Binding the helical face of a mycobacterial TIR domain

The surface our binder covers belongs to a TIR domain-containing protein from Mycobacteriaceae. It is made of several helices and the loops between them, with exposed aromatic and aliphatic side chains bordered by arginines. The binder, a 79-residue miniprotein, lays two helices across it.

Target sequence: MARRVYFAFDYQDVFKVNQVRRAGQFVGVARSGFLDASQWEKLKLLDRAVIKRTIDTSLINTSVTVVVVGARTASREWVRYELDASIARGNGLLGVYLPGESGHPKPSALERVGAPLFNFDSQRFATWVETAALRAGRL

Starting binder: SEEDKQFLKDQIETTIDFLKKIKLLLKNYGKDKVEKGKVKTKKDRKQLRKEALEIFSVALKSFSKAFKKSVKEYIKSKQ

A model of the two together, with the target as the first chain:
Amino acid sequence: MARRVYFAFDYQDVFKVNQVRRAGQFVGVARSGFLDASQWEKLKLLDRAVIKRTIDTSLINTSVTVVVVGARTASREWVRYELDASIARGNGLLGVYLPGESGHPKPSALERVGAPLFNFDSQRFATWVETAALRAGRL
Amino acid sequence: SEEDKQFLKDQIETTIDFLKKIKLLLKNYGKDKVEKGKVKTKKDRKQLRKEALEIFSVALKSFSKAFKKSVKEYIKSKQ
């Protein structure tokens, strides 16, 4: 059975995340990445509870959350929520920079649980995901 | 080329994921309004549909921005 992975990322990076998702296709994919919620809040149409419910529903049946880190990823409120919700449900956690990138701010949730942040490597990515899953079984 | 085929597959899959995500968001939006007792009359249902279209429009703008950026970067990478 392929592993179901939740990808957390700044939605403006959604198309760059494809390389990362492809490397993880051997581990299964729950496709996610929430839209930039700041634009929704400006319209005053969406209650924060609706956004949280949508994220929580998308996390169901996933076992590992991968945060794909670009320049703005750590500062995105809904990325922070995705990571917090992932920790609360006991998902394995890891970070990878966008392919070919490095040095961007690290999401604080990774530090909080001692999760790694790697430079992307398509050959090693699936191993990193499986390692994160195994480590989560200890919580 | 094989690169072009893979790029198109990626764009299609991402578009499908976007539509699935928005469908879920709109479903939850409707549920929230019903749970709060805000959908009782025909006027309320009409307002809900209008709001759903506004949410969808904002989502499409955000997706379109990301899509345009992806295509521009792909074309540049082929140079």
């Amino acid at each position: 059975m392929a592993r179901r992975v939740y990808f957390a990322f700044d939605y403006q990076d959604v198309f760059k995340v494809n390389q990362v998702r492809r490397a993880g296709q051997f581990v299964g994919v729950a496709r996610s990445g929430f839209l930039d919620a700041s634009q929704w809040e400006k319209l005053k149409l969406l209650d924060r509870a609706v956004i949280k419910r949508t994220i929580d529903t998308s996390l169901i049946n996933t076992s590992v959350t991968v945060v794909v880190v670009g320049a703005r990823t750590a500062s995105r409120e809904w990325v922070r929520y995705e990571l917090d919700a992932s920790i609360a449900r006991g998902n394995g956690l890891l970070g990878v920079y966008l392919p070919g990138e490095s040095g961007h701010p690290k999401p604080s949730a990774l530090e909080r649980v001692g999760a790694p942040l790697f430079n992307f490597d398509s050959q090693r990515f699936a191993t990193w995901v499986e390692t994160a899953a195994l480590r989560a079984g200890r919580l | 080329s094989e690169e072009d085929k893979q790029f198109l597959k990626d764009q299609i899959e991402t578009t499908i994921d976007f539509l699935k995500k928005i469908k879920l968001l709109l479903k939850n939006y409707g549920k929230d309004k019903v749970e709060k007792g805000k959908v009782k009359t025909k006027k309320d249902r009409k307002q809900l549909r209008k709001e759903a279209l506004e949410i969808f429009s904002v989502a499409l703008k955000s997706f379109s921005k990301a899509f345009k950026k992806s295509v521009k970067e792909y074309i540049k990478s082929k140079q």

Every structure here, and every gain, loss or tie, is an estimate from computation rather than a measurement. Each variant makes two swaps in the binder and is compared with the reference, the best design so far. Swaps carry forward only when a variant becomes the reference.

Q: On binder helix 1, E13 forms a salt bridge with target R31, and D17 with both R21 and R31. What follows from E13S and D17E?

A: Predicted affinity is about the same. S13 has no lasting partner, and E17 pairs only with target R21. The bridges to R31 may be dispensable, or offset by new contacts from binder I22 and A59 to target F34.

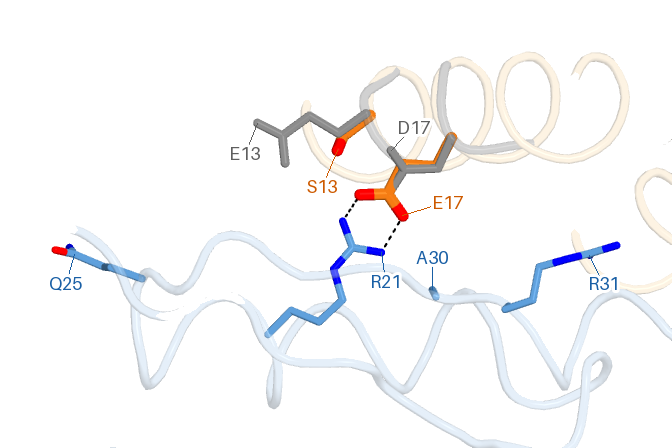
E13S and D17E near target R21 and R31, with old side chains gray, new ones orange and target residues blue. Dashes in these pictures mark polar contacts in a single prediction; the text goes by what most predictions agree on, which may be fewer bonds.

Q: L25 on helix 1 nestles among target F34, W40, L46 and T54, while F63 on helix 2 rests against target Y11 and F15. How do L25A and F63Y fare?

A: The variant scores below the reference. A25 reaches only target F34, whereas Y63 keeps its aromatic neighbors. Alanine probably leaves a hydrophobic hollow unfilled, though the added hydroxyl at 63 may also cost something.

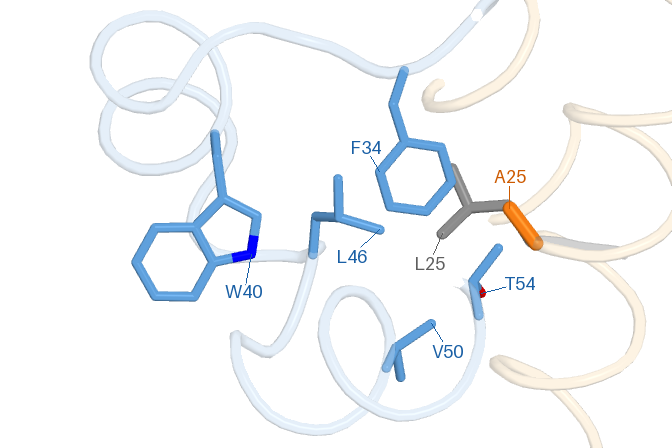
L25A with target F34, W40, L46 and T54.

Q: Suppose that same leucine changes by L25M, together with A59F on helix 2, where alanine only grazes target L35 and W40?

A: The predicted effect is neutral. M25 meets target L46 and I51, and F59 meets L35 and L46. Methionine plausibly supplies the greasy bulk that alanine lacks, although the new ring could be compensating.

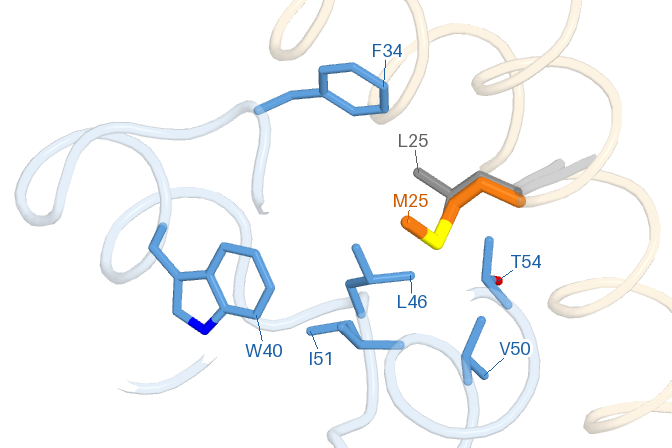
L25M with target F34, W40, L46 and I51.

Q: On helix 1, F18 leans on target L35 and K31 brushes target R53. What about F18M with K31F?

A: This pair underperforms in silico. M18 shifts to target Y11 and F34, and F31 lies against R53. Both still find partners, so contacts do not explain the drop, and either swap could be responsible.

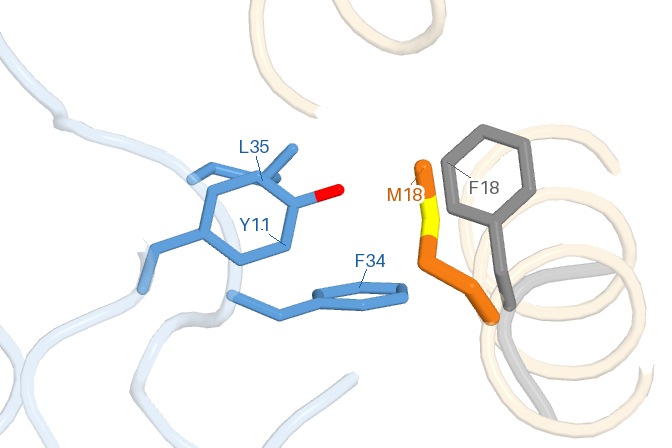
F18M with target Y11, F34 and L35.

Q: I22 on helix 1 just reaches target W40, and I55 on helix 2 sits against W40, L45 and L46. Where do I22M and I55D leave us?

A: Predicted affinity is far lower. M22 makes no stable contact. D55 lies by target L43 and L45 and hydrogen-bonds to the backbone of K44 and L45, but leaves W40 and L46. Binder K21, N28 and E35 also lose polar links. A likely cause is the price of stripping water from a carboxylate in a hydrophobic patch.

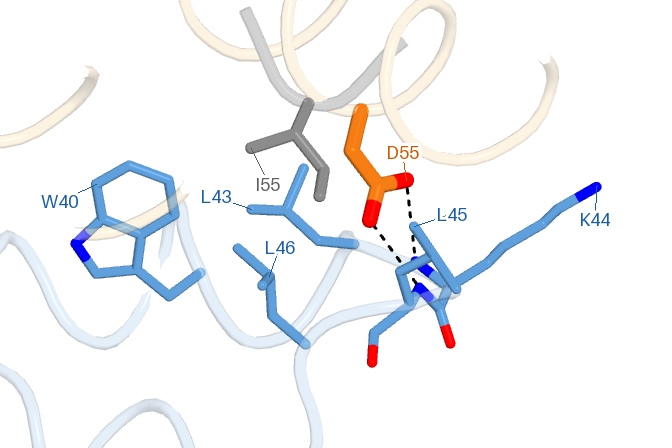
I55D with target W40, L43, K44, L45 and L46.

Q: Now take I55W at that same patch, plus L24Y on helix 1, where leucine covers target T54 and T57. What happens?

A: The predicted effect is negative. W55 touches target L35 in place of its former partners, Y24 hardly reaches T54, and binder D17 loses its salt bridges. The large rings may fit poorly where leucine and isoleucine sit, shifting the binder.

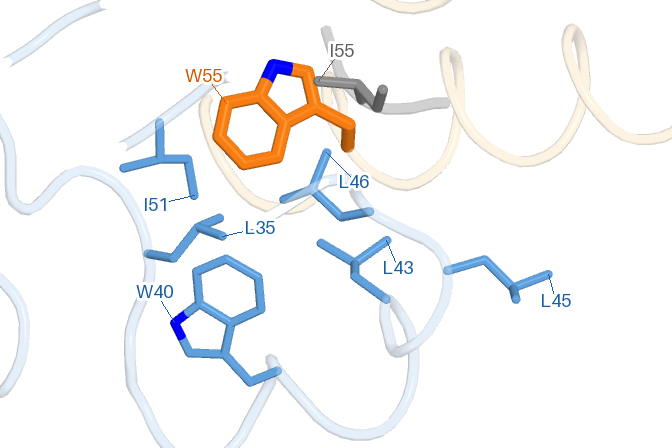
I55W with target L35, W40, L45 and L46.

Q: N28 on helix 1 lies against target R53 and hydrogen-bonds to T54. S62 on helix 2 skims target Y11, Q12, L35 and Q39. What do N28I and S62M do?

A: The variant scores above the reference and replaces it, so both swaps carry forward. I28 rests on target R53 and T54, and M62 reaches L35 and Q39. Nonpolar contact with the arginine's stalk and the threonine's methyl may be worth more than an exposed hydrogen bond, though this pair alone cannot assign the credit.

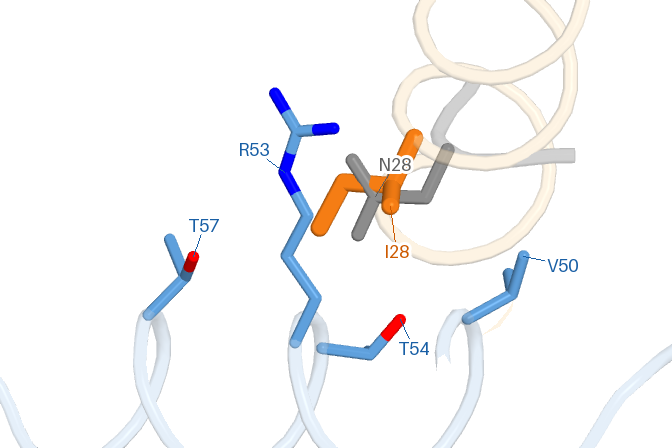
N28I with target V50, R53, T54 and T57.

Q: On helix 1, L24 covers target T54 and T57, and E35 forms a salt bridge with target R53. What is the result of L24V with E35K?

A: It scores far below the new reference. V24 loses its hold on the threonines, and K35 puts a positive charge beside target R53. Shorter reach and charge repulsion probably both contribute.

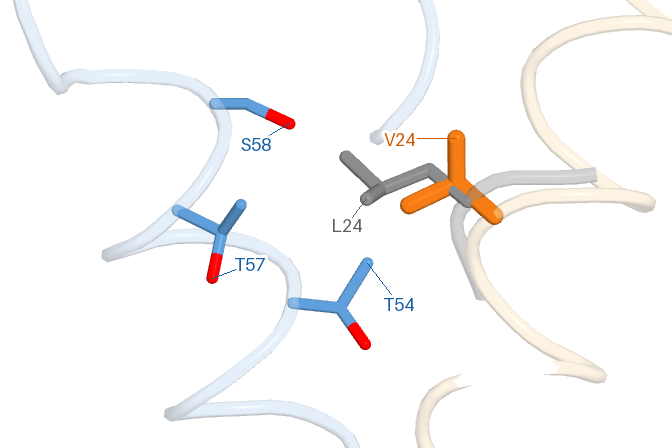
L24V with target T54, T57 and S58.

Q: In this reference, binder F18 lightly touches target Y11, and F63 lies against Y11 and F15. How about F18P with F63Y?

A: The predicted effect is strongly negative. P18 grazes target V14, Y63 trades F15 for V14, and binder Q6 and D10 lose contacts with target R22 and N18. Proline lacks the backbone hydrogen a helix needs, so it may distort helix 1, but the tyrosine remains a suspect too.

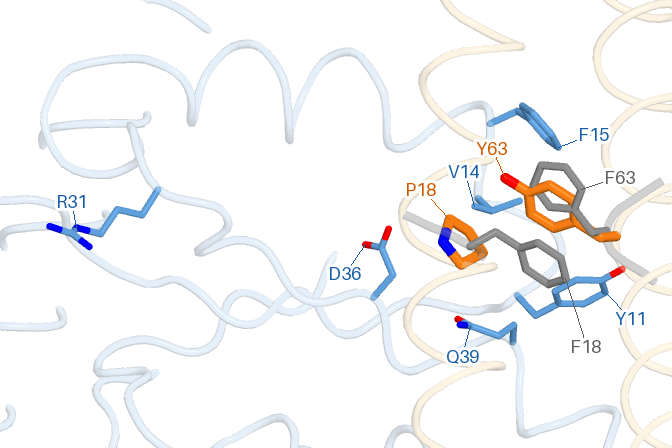
F18P and F63Y with target Y11, V14 and F15.

Q: What if that lightly engaged phenylalanine changes by F18W, along with A66N on helix 2, where alanine touches target F15?

A: The variant ties with the reference in silico. W18 reaches target F34, and N66 stays against F15. Of the replacements tried at 18, only this aromatic one comes without a loss, hinting that a ring suits the position.

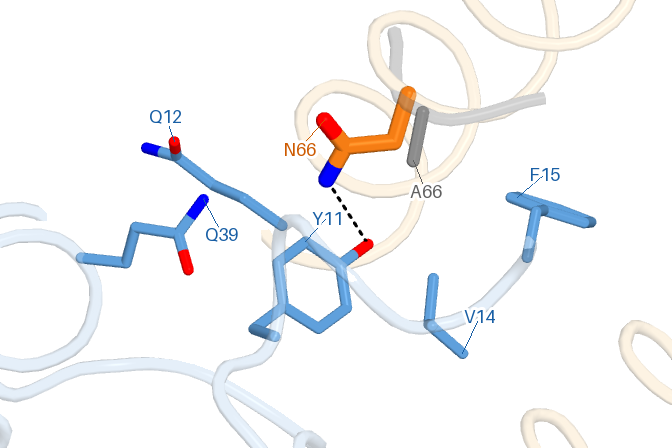
A66N with target Y11, Q12 and F15.

Q: K21 on helix 1 touches target F34 and hydrogen-bonds to the loop backbone at S32 and G33. Binder A66 touches target F15. What comes of K21Q and A66L?

A: Predicted affinity is higher, and both swaps join the reference. Q21 hydrogen-bonds to the backbone of target A30 and lies along R31, while L66 spans Y11, Q12 and F15. Leucine may cover those rings better than alanine or asparagine, and glutamine removes a positive charge near an arginine. Either could account for the gain.

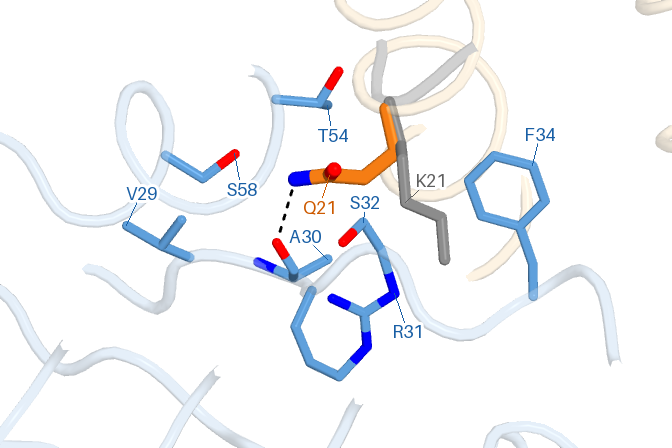
K21Q with target A30, R31, S32 and F34.

Q: Q11 on helix 1 touches target F15, and binder M62 now rests on target L35. What if we make Q11L and restore serine with M62S?

A: Predicted affinity hardly moves. L11 keeps the contact with target F15, and S62 hydrogen-bonds to Q39. Methionine thus looks optional, which points to N28I as the source of the earlier gain, unless Q11L masks a loss here.

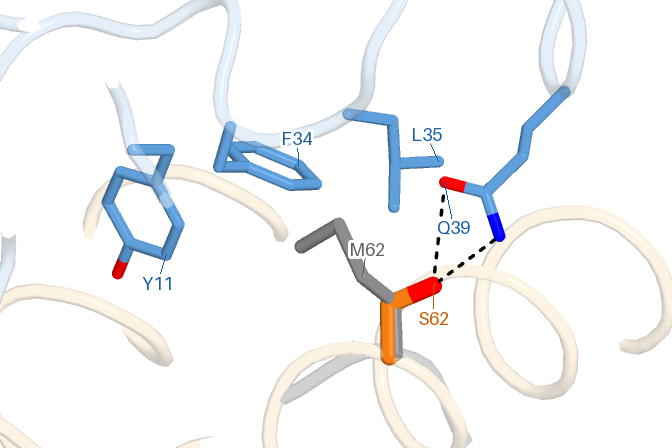
M62S with target Y11, L35 and Q39.

Q: On helix 2, E54 touches target L45 and A59 is in faint contact with target L35. How do E54K and A59I compare?

A: They score level with the reference. K54 still touches target L45, and I59 meets W40. Position 54 probably makes contact through its carbon chain, so its charge matters little.

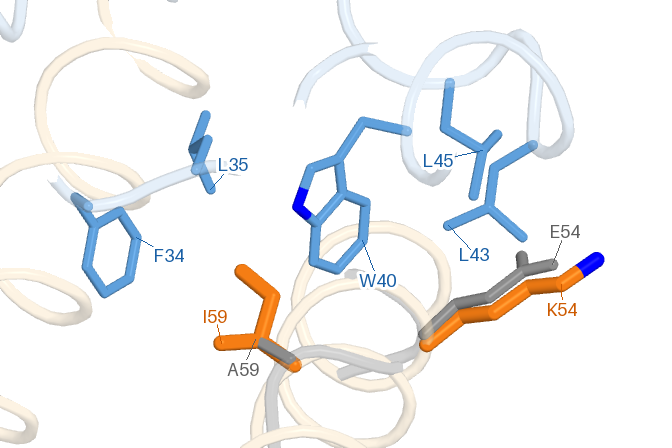
E54K and A59I with target L35, W40 and L45.

Q: Binder I28 rests on target R53 and T54, and E51 on helix 2 touches target L45. What do we get from I28L and E51L?

A: The predicted effect is negligible. L28 keeps the same partners, while L51 drifts from the target. Either aliphatic isomer seems to serve at 28, and the contact from 51 appears expendable.

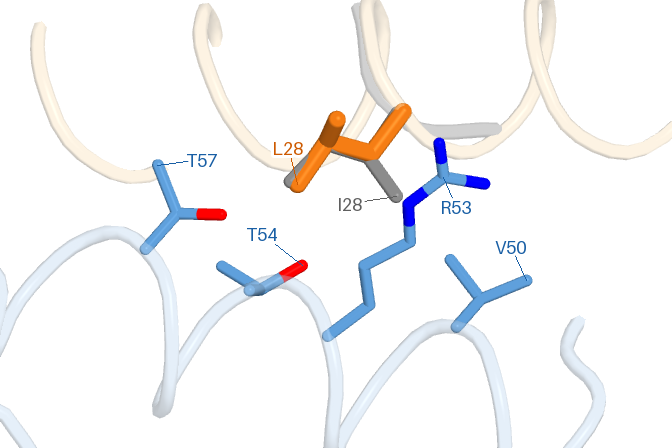
I28L with target R53 and T54.

Q: Binder E35 pairs with target R53, and F63 lies against target Y11 and F15. What happens with E35D and F63L?

A: The variant underperforms the reference in silico. D35 loses the salt bridge, and L63 keeps target F15 but not Y11. Aspartate is probably too short, and leucine offers less surface than a ring; their shares cannot be separated.

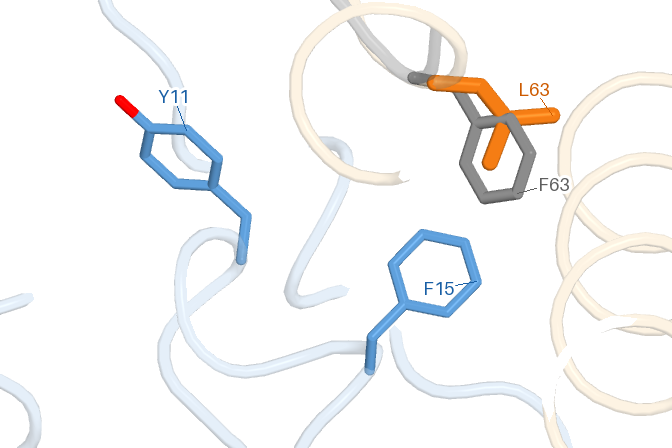
F63L with target Y11 and F15.

Q: T14 on helix 1 touches target F15 and hydrogen-bonds to N18, while binder A59 skims target L35. What about T14V and A59G?

A: Predicted affinity is essentially unchanged. The new valine contacts target V14, F15 and N18, and G59 brushes W40. Valine has threonine's shape, so nonpolar contact may make up for the hydrogen bond.

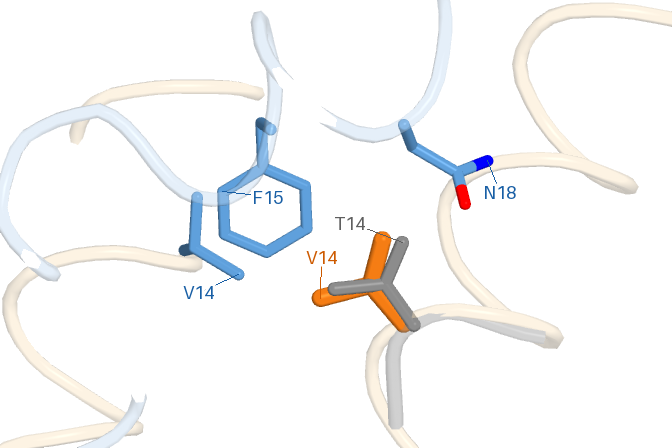
T14V with target V14, F15 and N18.

Q: On helix 1, Q6 touches target R22 and K31 grazes target R53. How do Q6T and K31V turn out?

A: They score about even with the reference. Each new residue meets the same arginine much as the old one does, suggesting that these edge positions contribute little.

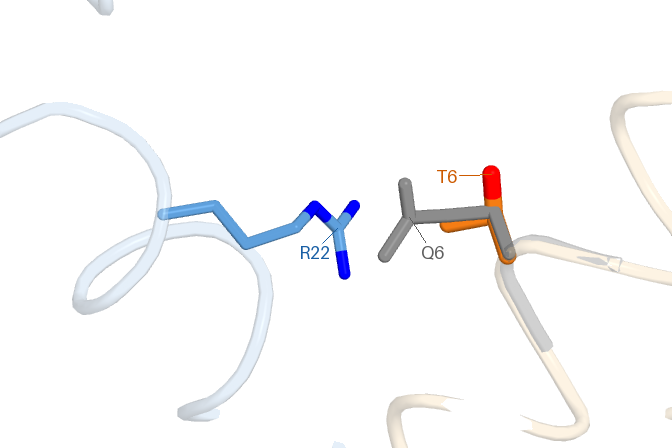
Q6T with target R22.

Q: Y29 on helix 1 lies over target L45 and L46, and binder E54 touches L45. What follows from Y29W and E54F?

A: The predicted effect is neutral. W29 keeps only target L46, F54 stays against L45, and binder D32 gains a salt bridge with target R53. The leucine loop seems to accept bigger rings at these positions without rewarding them.

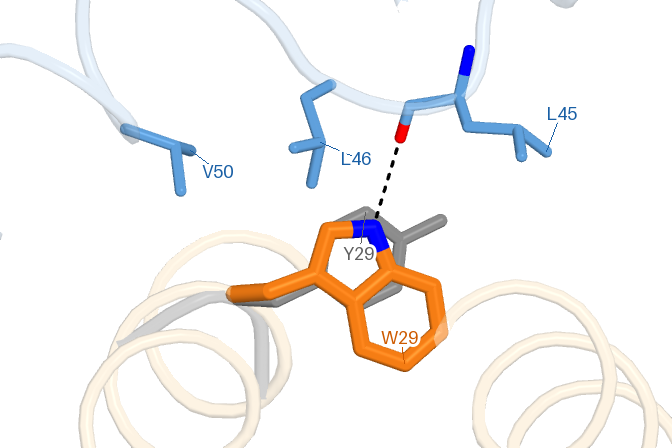
Y29W with target L45, L46 and V50.

Q: Binder K31 brushes target R53, and V58 on helix 2 touches target L43. What do K31E and V58I bring?

A: In silico, the variant matches the reference. E31 forms a salt bridge with target R53, and I58 adds W40, while binder M62 loses target L35. The bridge may be too exposed to water to add much, or the changes may cancel.

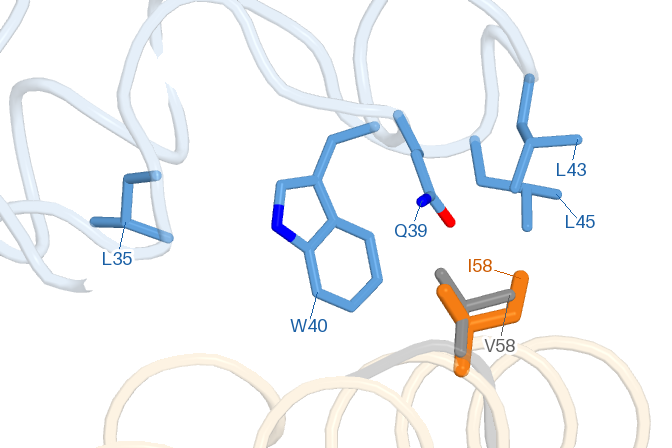
V58I with target W40 and L43.

The best design overall carries K21Q, N28I, S62M and A66L. It scores far above the starting binder, and its interface is predicted with confidence.

Final binder: SEEDKQFLKDQIETTIDFLKQIKLLLKIYGKDKVEKGKVKTKKDRKQLRKEALEIFSVALKMFSKLFKKSVKEYIKSKQ

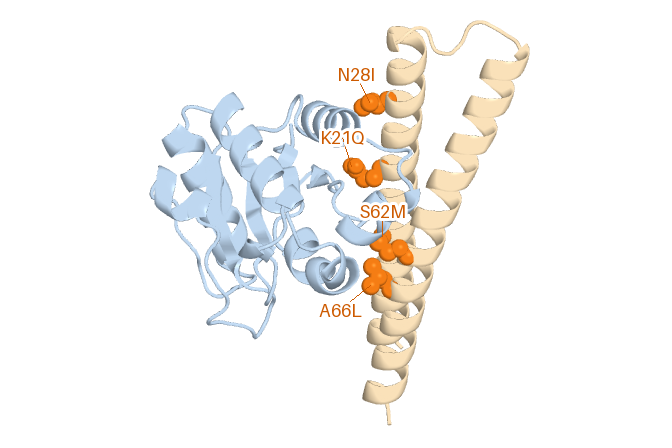
The final complex, with the target pale blue, the binder pale orange and side chains that differ from the start as orange spheres.

What does this target want? Since the swaps come in pairs, each preference is an inference. The predictions favor a medium-sized nonpolar core: leucine at binder position 24 over target T54 and T57, leucine or methionine at 25 near F34 and L46, and isoleucine at 55 against L45 and L46. They favor isoleucine or leucine at 28 against target R53 and T54, and phenylalanine at 63 with leucine at 66 over target Y11 and F15. Binder position 18 does best with an aromatic ring.

Among polar contacts, the predictions favor glutamate at binder position 35, long enough to reach target R53, and glutamine at 21 beside the target's A30 and R31. Binder positions 54, 59 and 62 appear permissive, and an extra salt bridge at the rim brings no evident gain. The changes to avoid are shrinking 24 or 25, large rings at 24 or 55, a carboxylate at 55, lysine or aspartate at 35, replacing the phenylalanine at 63, and proline within helix 1.